Biochemist: The target is an N-acetylmuramoyl-L-alanine amidase domain-containing protein.

Target sequence: MPPGDLRAISLHWTAYDYERFFPAYHFCLTGARDVIVHHTHDLRENMRDVRIDAGAPYAAHTRGRNSWSIGISIAAMQDATPADFGAYPITQAQREAMCVVAAALARFYRIVPEAVRTHAEAALDDGYFGAGSDDLRWDIARFAPSPEPLVPAEAIACGAWFRERVRALLG

Starting binder: MPSFEELRGRNIKDLSAEELAEETEELLALKDDMEARGDLSDEDMEERFRYLIRLVNAYNRLARRRAEEQ

Folding the sequences together gives this model.
Amino acid sequence: MPPGDLRAISLHWTAYDYERFFPAYHFCLTGARDVIVHHTHDLRENMRDVRIDAGAPYAAHTRGRNSWSIGISIAAMQDATPADFGAYPITQAQREAMCVVAAALARFYRIVPEAVRTHAEAALDDGYFGAGSDDLRWDIARFAPSPEPLVPAEAIACGAWFRERVRALLG
Amino acid sequence: MPSFEELRGRNIKDLSAEELAEETEELLALKDDMEARGDLSDEDMEERFRYLIRLVNAYNRLARRRAEEQ
Repeated sequence: MPPGDLRAISLHWTAYDYERFFPAYHFCLTGARDVIVHHTHDLRENMRDVRIDAGAPYAAHTRGRNSWSIGISIAAMQDATPADFGAYPITQAQREAMCVVAAALARFYRIVPEAVRTHAEAALDDGYFGAGSDDLRWDIARFAPSPEPLVPAEAIACGAWFRERVRALLG
Repeated sequence: MPSFEELRGRNIKDLSAEELAEETEELLALKDDMEARGDLSDEDMEERFRYLIRLVNAYNRLARRRAEEQ
């Protein structure tokens, strides 16, 4: 796929509290109940092969996928594990706001709903899915904590939830 | 020359959730029409994108509050 077009949307969480956002994403959604959408990077920065001119800015949200995708992050999940989401669990309000943003962007850039995927799904495809290490990613593979071991099917199910909601918003 | 947002003349803060959704659909239809004619410059694209984000943020605040009250 050639660089220069946006054709996917990658969904993340920050792994911080509800108010902090970071420059790794095009959008960060802050607040647990009254969610505010922050635009933090120009999307055109990722409409190129980001490996060329590595000193030029871009949103570095998903390794190997930054040259053609939009990065959206929810401010949540500080110190969370699959069994215990801690003090800043991802909320229903945040998930719904993320779907609204993703649907609007998908319509604006003609991105098919099937190309709306979580970081966990990318990690699964690319061999770094998991929890318990800084080198692994599991955002967004669960909406609620569970004592059961984290498994790939959960990542797919949560991603499917986002895609179905986006499809519904697109009509 | 006024910007696209100035030409729309809407006060986003005064719009209901339904009006925000309608304005969003109109924005997208106008963008698609310009694109089909080959009239959508990079500057036009950016203006419409910025307006889109403002509409989406406003919509999210109103729609979520209604859903949470149920």

Structural biologist: All structures and outcomes here come from comparing computed models of the complex, with nothing measured.

Biochemist: What does the first step, Asp32Tyr/Ile53Thr, do to the binder?

Structural biologist: Predicted affinity falls sharply. Asp32, in binder helix 2, forms salt bridges with target Arg107 and Arg110, while Ile53, in helix 3, rests against target Phe27. Losing the charge or the hydrophobic bulk could hurt, but the variant cannot be placed reliably on the target.

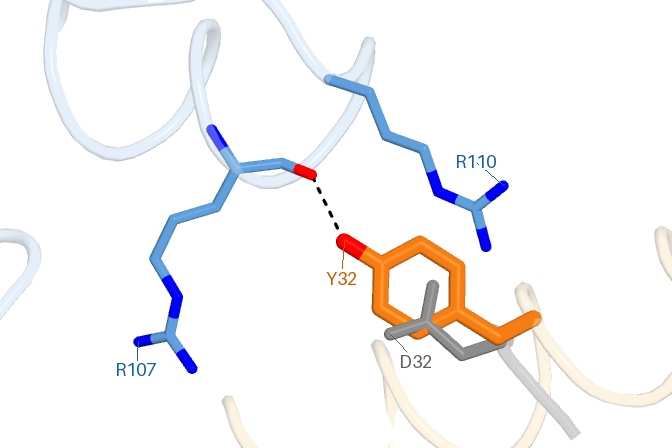
Asp32Tyr beside target Arg107 and Arg110, with the old side chain gray, the new one orange and target residues blue. In every panel, a dashed line is a polar contact in that particular model; the text goes by what most predictions agree on, which may be fewer bonds.

Biochemist: How about Arg48Phe/Arg61Gln?

Structural biologist: It underperforms the starting design in silico. Either side chain at 48 lies against target Phe108. Arg61 grazes target Val35 and Ile36, and glutamine grazes only Ile36. These small differences don't explain the loss.

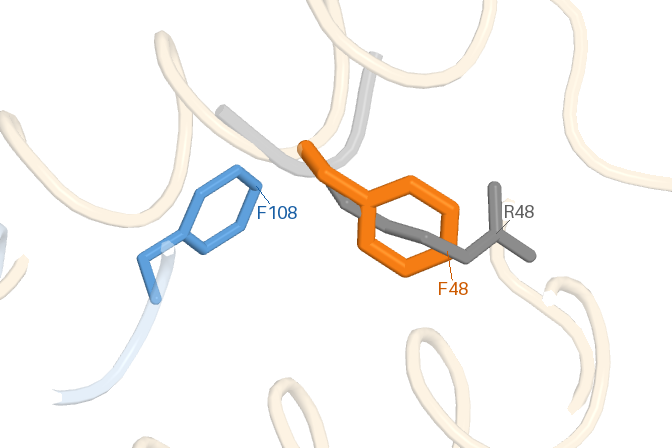
Arg48Phe beside target Phe108.

Biochemist: And Glu35Leu/Asn60Gln?

Structural biologist: That is predicted to impair binding severely. Leucine cannot keep Glu35's salt bridge to target Arg110. Asn60 touches target Ala97 and Val100 and hydrogen-bonds to the Ala97 backbone, which a longer amide might disturb. No dependable model of the complex emerges to show which matters.

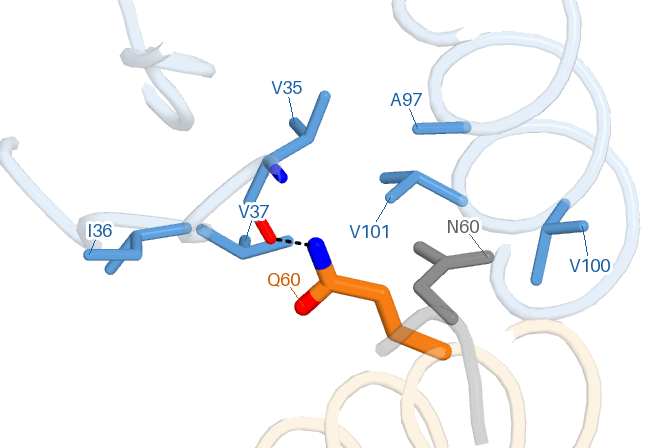
Asn60Gln with target Val37, Ala97, Val100 and Val101.

Biochemist: What happens with Asp32Glu/Met45Glu?

Structural biologist: Predicted affinity decreases. Glu32 keeps the salt bridge to target Arg107 but loses Arg110. In helix 3, Met45 contacts target Phe108 and Tyr109, whereas Glu45 reaches only Phe108. A new bridge from binder Glu25 to Arg107 apparently doesn't compensate.

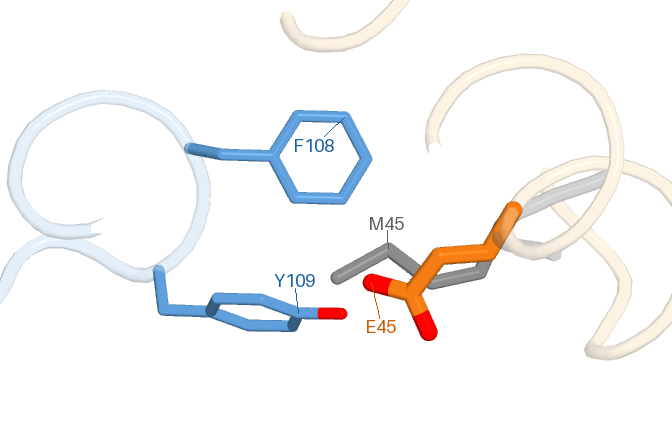
Met45Glu with target Phe108 and Tyr109.

Biochemist: The next step is Thr24Tyr/Val56Ile.

Structural biologist: Predicted affinity rises, making this the best design so far. In helix 2, Thr24 has no stable target contact, while tyrosine brushes target Ala104. In helix 3, position 56 trades target Val101 for Val100. The binder also shifts: its Asp42 and Glu43 reach target Arg44, and its Phe49 leaves target His39, Leu43 and Tyr109. The gain may reflect this repositioning, and both substitutions carry forward.

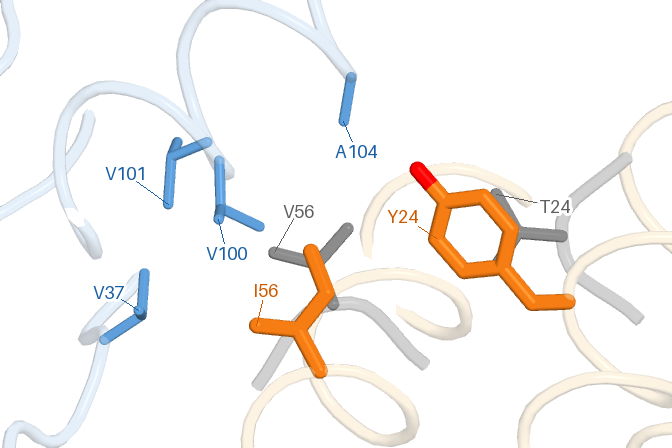
Thr24Tyr/Val56Ile with target Val37, Val100, Val101 and Ala104.

Biochemist: What does Met45Trp/Glu46Arg do on that background?

Structural biologist: It underperforms badly in silico, with no trustworthy bound arrangement. Binder Glu46 hydrogen-bonds to target His39 and the Leu43 backbone. Arginine might seem suited to the nearby target Asp42, but probably cannot replace those bonds. Tryptophan may also crowd Met45's place against target Phe108 and Tyr109.

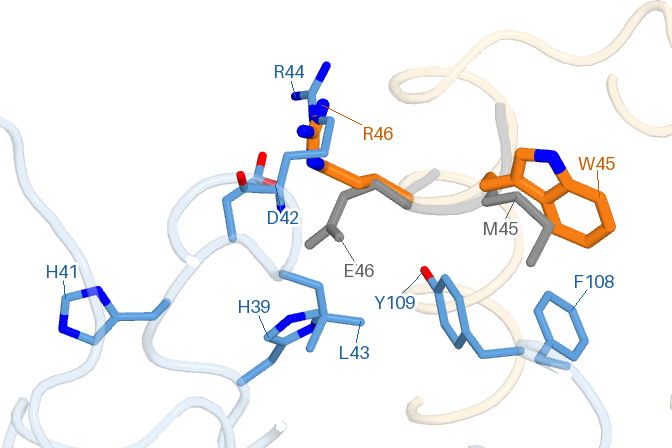
Met45Trp/Glu46Arg laid onto the earlier design's pose, with target His39, Asp42, Leu43, Phe108 and Tyr109.

Biochemist: And Met45Tyr/Ile56Leu?

Structural biologist: Predicted affinity decreases greatly. Tyr45 keeps methionine's aromatic partners and adds target Met1, while Leu56 extends from target Val100 to Val101 and Ala104. Binder Tyr24 gains contacts too. However, the binder shifts, separating its Asp32 from target Arg107 and its Asp42 from target Arg44. Those losses may outweigh the extra packing.

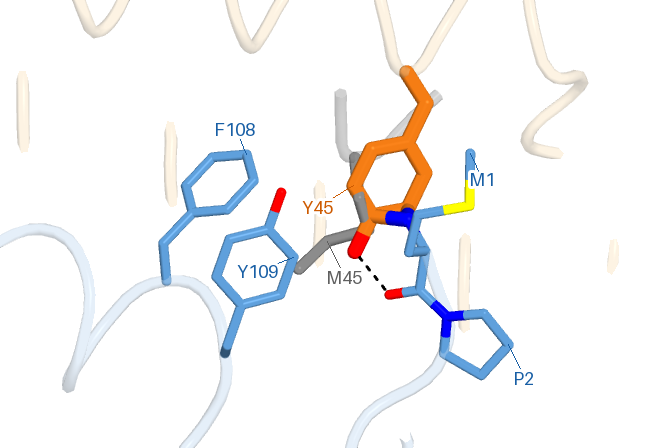
Met45Tyr with target Met1, Pro2, Phe108 and Tyr109.

Biochemist: How does Glu35Asn/Met45Lys fare?

Structural biologist: It is predicted to impair binding heavily, and the binder's placement becomes uncertain. Asparagine removes the charge that pairs with target Arg110, while lysine puts a positive charge where methionine meets target Phe108 and Tyr109. Both could suit this arginine-bearing stretch poorly.

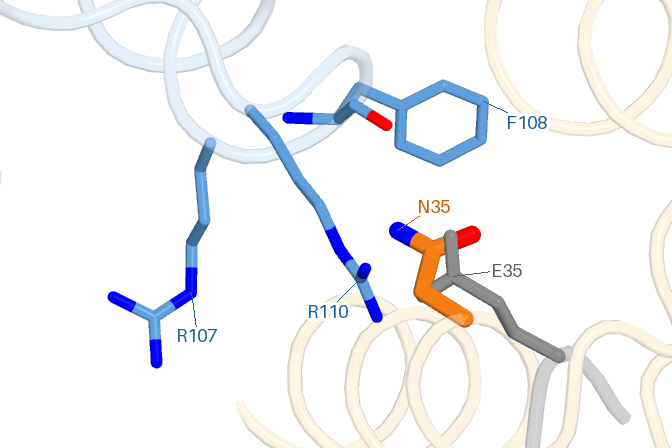
Glu35Asn with target Arg107, Phe108 and Arg110.

Biochemist: What about Glu43Ile/Arg64His?

Structural biologist: This step brings a large fall in predicted affinity. Isoleucine loses Glu43's contact with target Arg44. Farther along helix 3, His64 touches target Arg33 and Asp34 and hydrogen-bonds to the Arg33 backbone, but Arg64's salt bridge to Asp34 disappears. Charged partners seem preferable, though the two effects can't be separated.

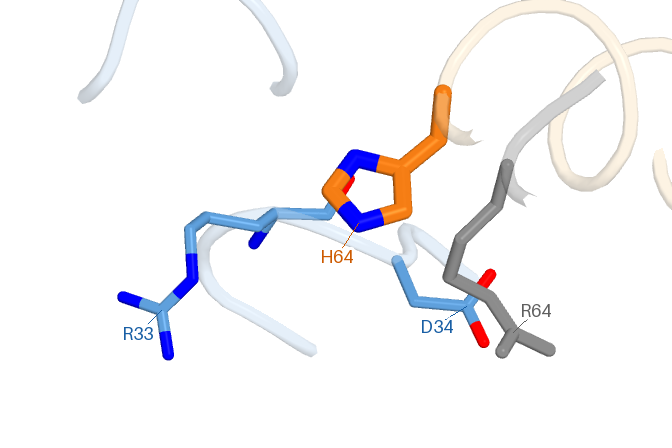
Arg64His with target Arg33 and Asp34.

Biochemist: And Met45Leu/Phe49His?

Structural biologist: Predicted affinity falls steeply. Phe49 sits among target Phe27, Ala104, Leu105 and Phe108, a hydrophobic patch that may tolerate polar histidine poorly. Branched leucine could also fit differently from Met45 against target Phe108 and Tyr109. The new contacts are too uncertain to read.

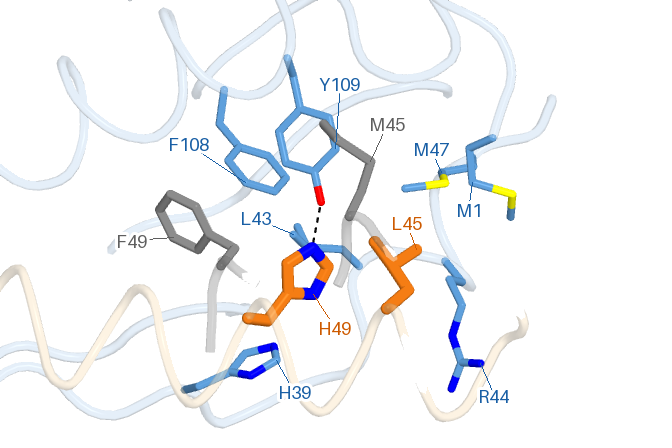
Met45Leu/Phe49His with target His39, Leu43, Phe108 and Tyr109.

Biochemist: What does Met45Glu/Phe49Leu give?

Structural biologist: It outperforms the best design so far in silico, and both substitutions are kept. Glu45 retains the contacts with target Phe108 and Tyr109. Leu49 keeps target Phe27 and Phe108 but exchanges Ala104 and Leu105 for His39 and Leu43, while binder Leu52 and Ile56 now reach Ala104. A smaller hydrophobic residue may let the helix settle better. Met45Glu also appears in an earlier losing pair, so its own contribution is unclear.

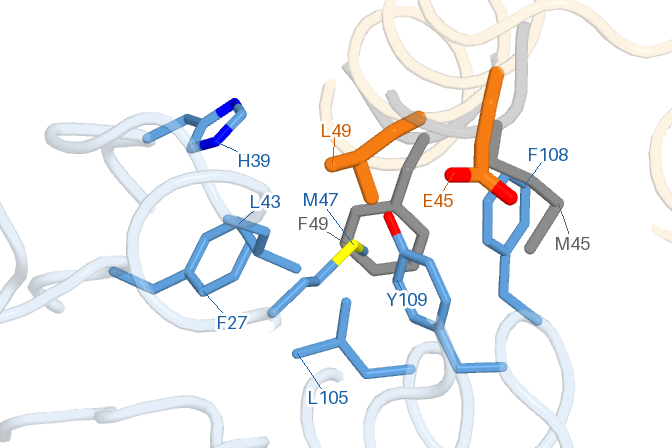
Met45Glu/Phe49Leu with target Phe27, His39, Leu43, Phe108 and Tyr109.

Biochemist: From there, what about Glu45Tyr/Asn57His?

Structural biologist: Predicted affinity decreases sharply, and no reliable complex emerges. Asn57 lies against target Val37 and hydrogen-bonds to its backbone, a geometry histidine may not reproduce. Tyrosine also adds bulk where Glu45 meets target Phe108 and Tyr109.

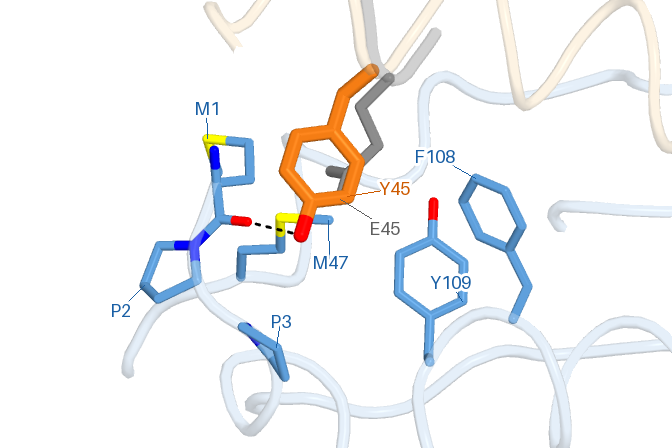
Glu45Tyr with target Met1, Met47, Phe108 and Tyr109.

Biochemist: And Glu45Asp/Arg50Phe?

Structural biologist: The pair is predicted to impair binding greatly. Aspartate may be too short to lie against target Phe108 and Tyr109 as glutamate does. Phenylalanine replaces an arginine that only skims target His39. With the variant's position unresolved, either could be responsible.

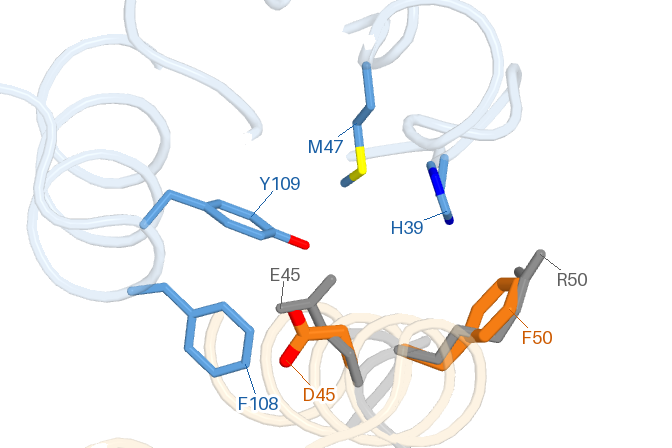
Glu45Asp/Arg50Phe with target His39, Met47, Phe108 and Tyr109.

Biochemist: How does Arg50His/Ile56Val do?

Structural biologist: Predicted affinity increases, and this becomes the best design so far. His50 turns arginine's glancing contact with target His39 into packing and a hydrogen bond. Position 56 returns to valine, touching target Val100 and Val101 instead of Val101 and Ala104. The hydrogen bond plausibly helps, but this step doesn't isolate it.

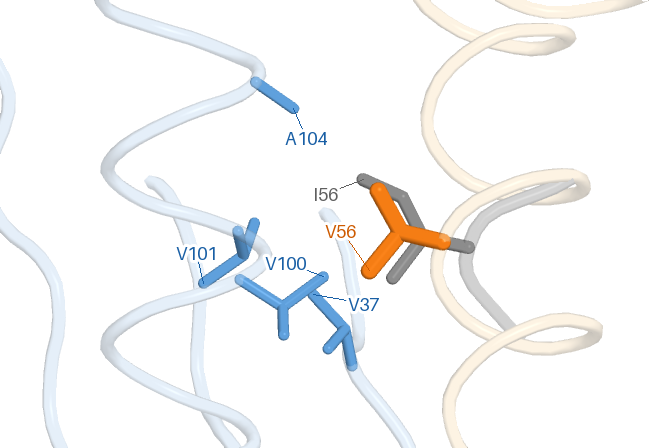
Ile56Val with target Val37, Val100, Val101 and Ala104.

Biochemist: What about Glu25Asp/Asn60Leu?

Structural biologist: Predicted affinity is essentially unchanged, so neither substitution is kept. Position 25 has no lasting target contact with either side chain. Leu60 keeps asparagine's contact with target Ala97 and adds Val100, without evident benefit.

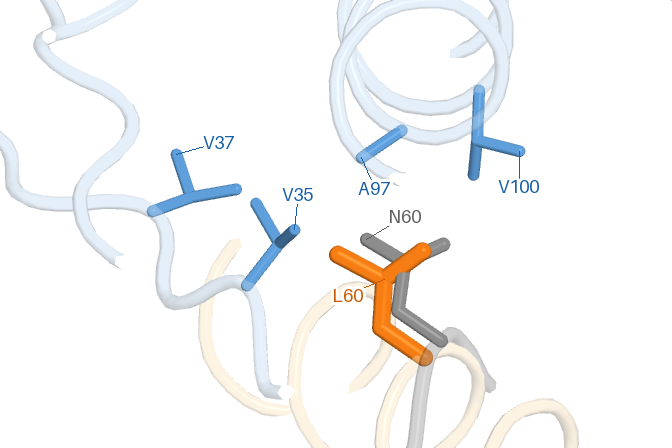
Asn60Leu with target Val35, Val37, Ala97 and Val100.

Biochemist: Which design is best overall?

Structural biologist: The one carrying Thr24Tyr/Met45Glu/Phe49Leu/Arg50His, with Val56 restored. Its predicted affinity is far above that of the starting design.

Final binder: MPSFEELRGRNIKDLSAEELAEEYEELLALKDDMEARGDLSDEDEEERLHYLIRLVNAYNRLARRRAEEQ

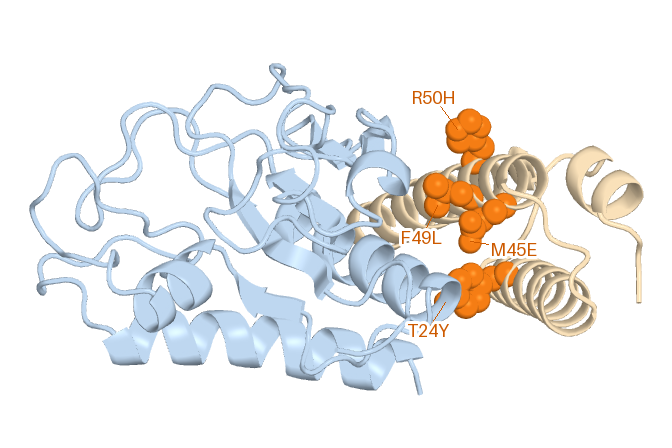
The whole final complex, with the target pale blue, the binder pale orange and side chains that differ from the start as orange spheres.

Biochemist: So what does this target want from a binder?

Structural biologist: The predictions favor a hydrophobic helix face bordered by polar and charged contacts, although paired substitutions make any single preference tentative. Binder Leu28, Leu49 and Leu52 gather around target Phe108. Binder Leu49 and Ile53 cover target Phe27, and binder Val56 meets target Val100 and Val101. Moderately sized aliphatic side chains appear to suit this core.

Around it, the models favor acidic residues at binder 32 and 35 facing target Arg107 and Arg110, and arginine at 64 facing target Asp34. They also favor hydrogen bonds from binder His50 to target His39 and from binder Asn57 to the target Val37 backbone. Tyrosine fits at 24 beside target Ala104, and methionine or glutamate at 45 beside target Phe108.

The changes to avoid are those seen in large predicted losses, including removing those salt-bridging charges, reversing the charge at 46, making 49 or 53 polar, and putting an aromatic ring at 45. Extra contacts alone don't ensure higher predicted affinity.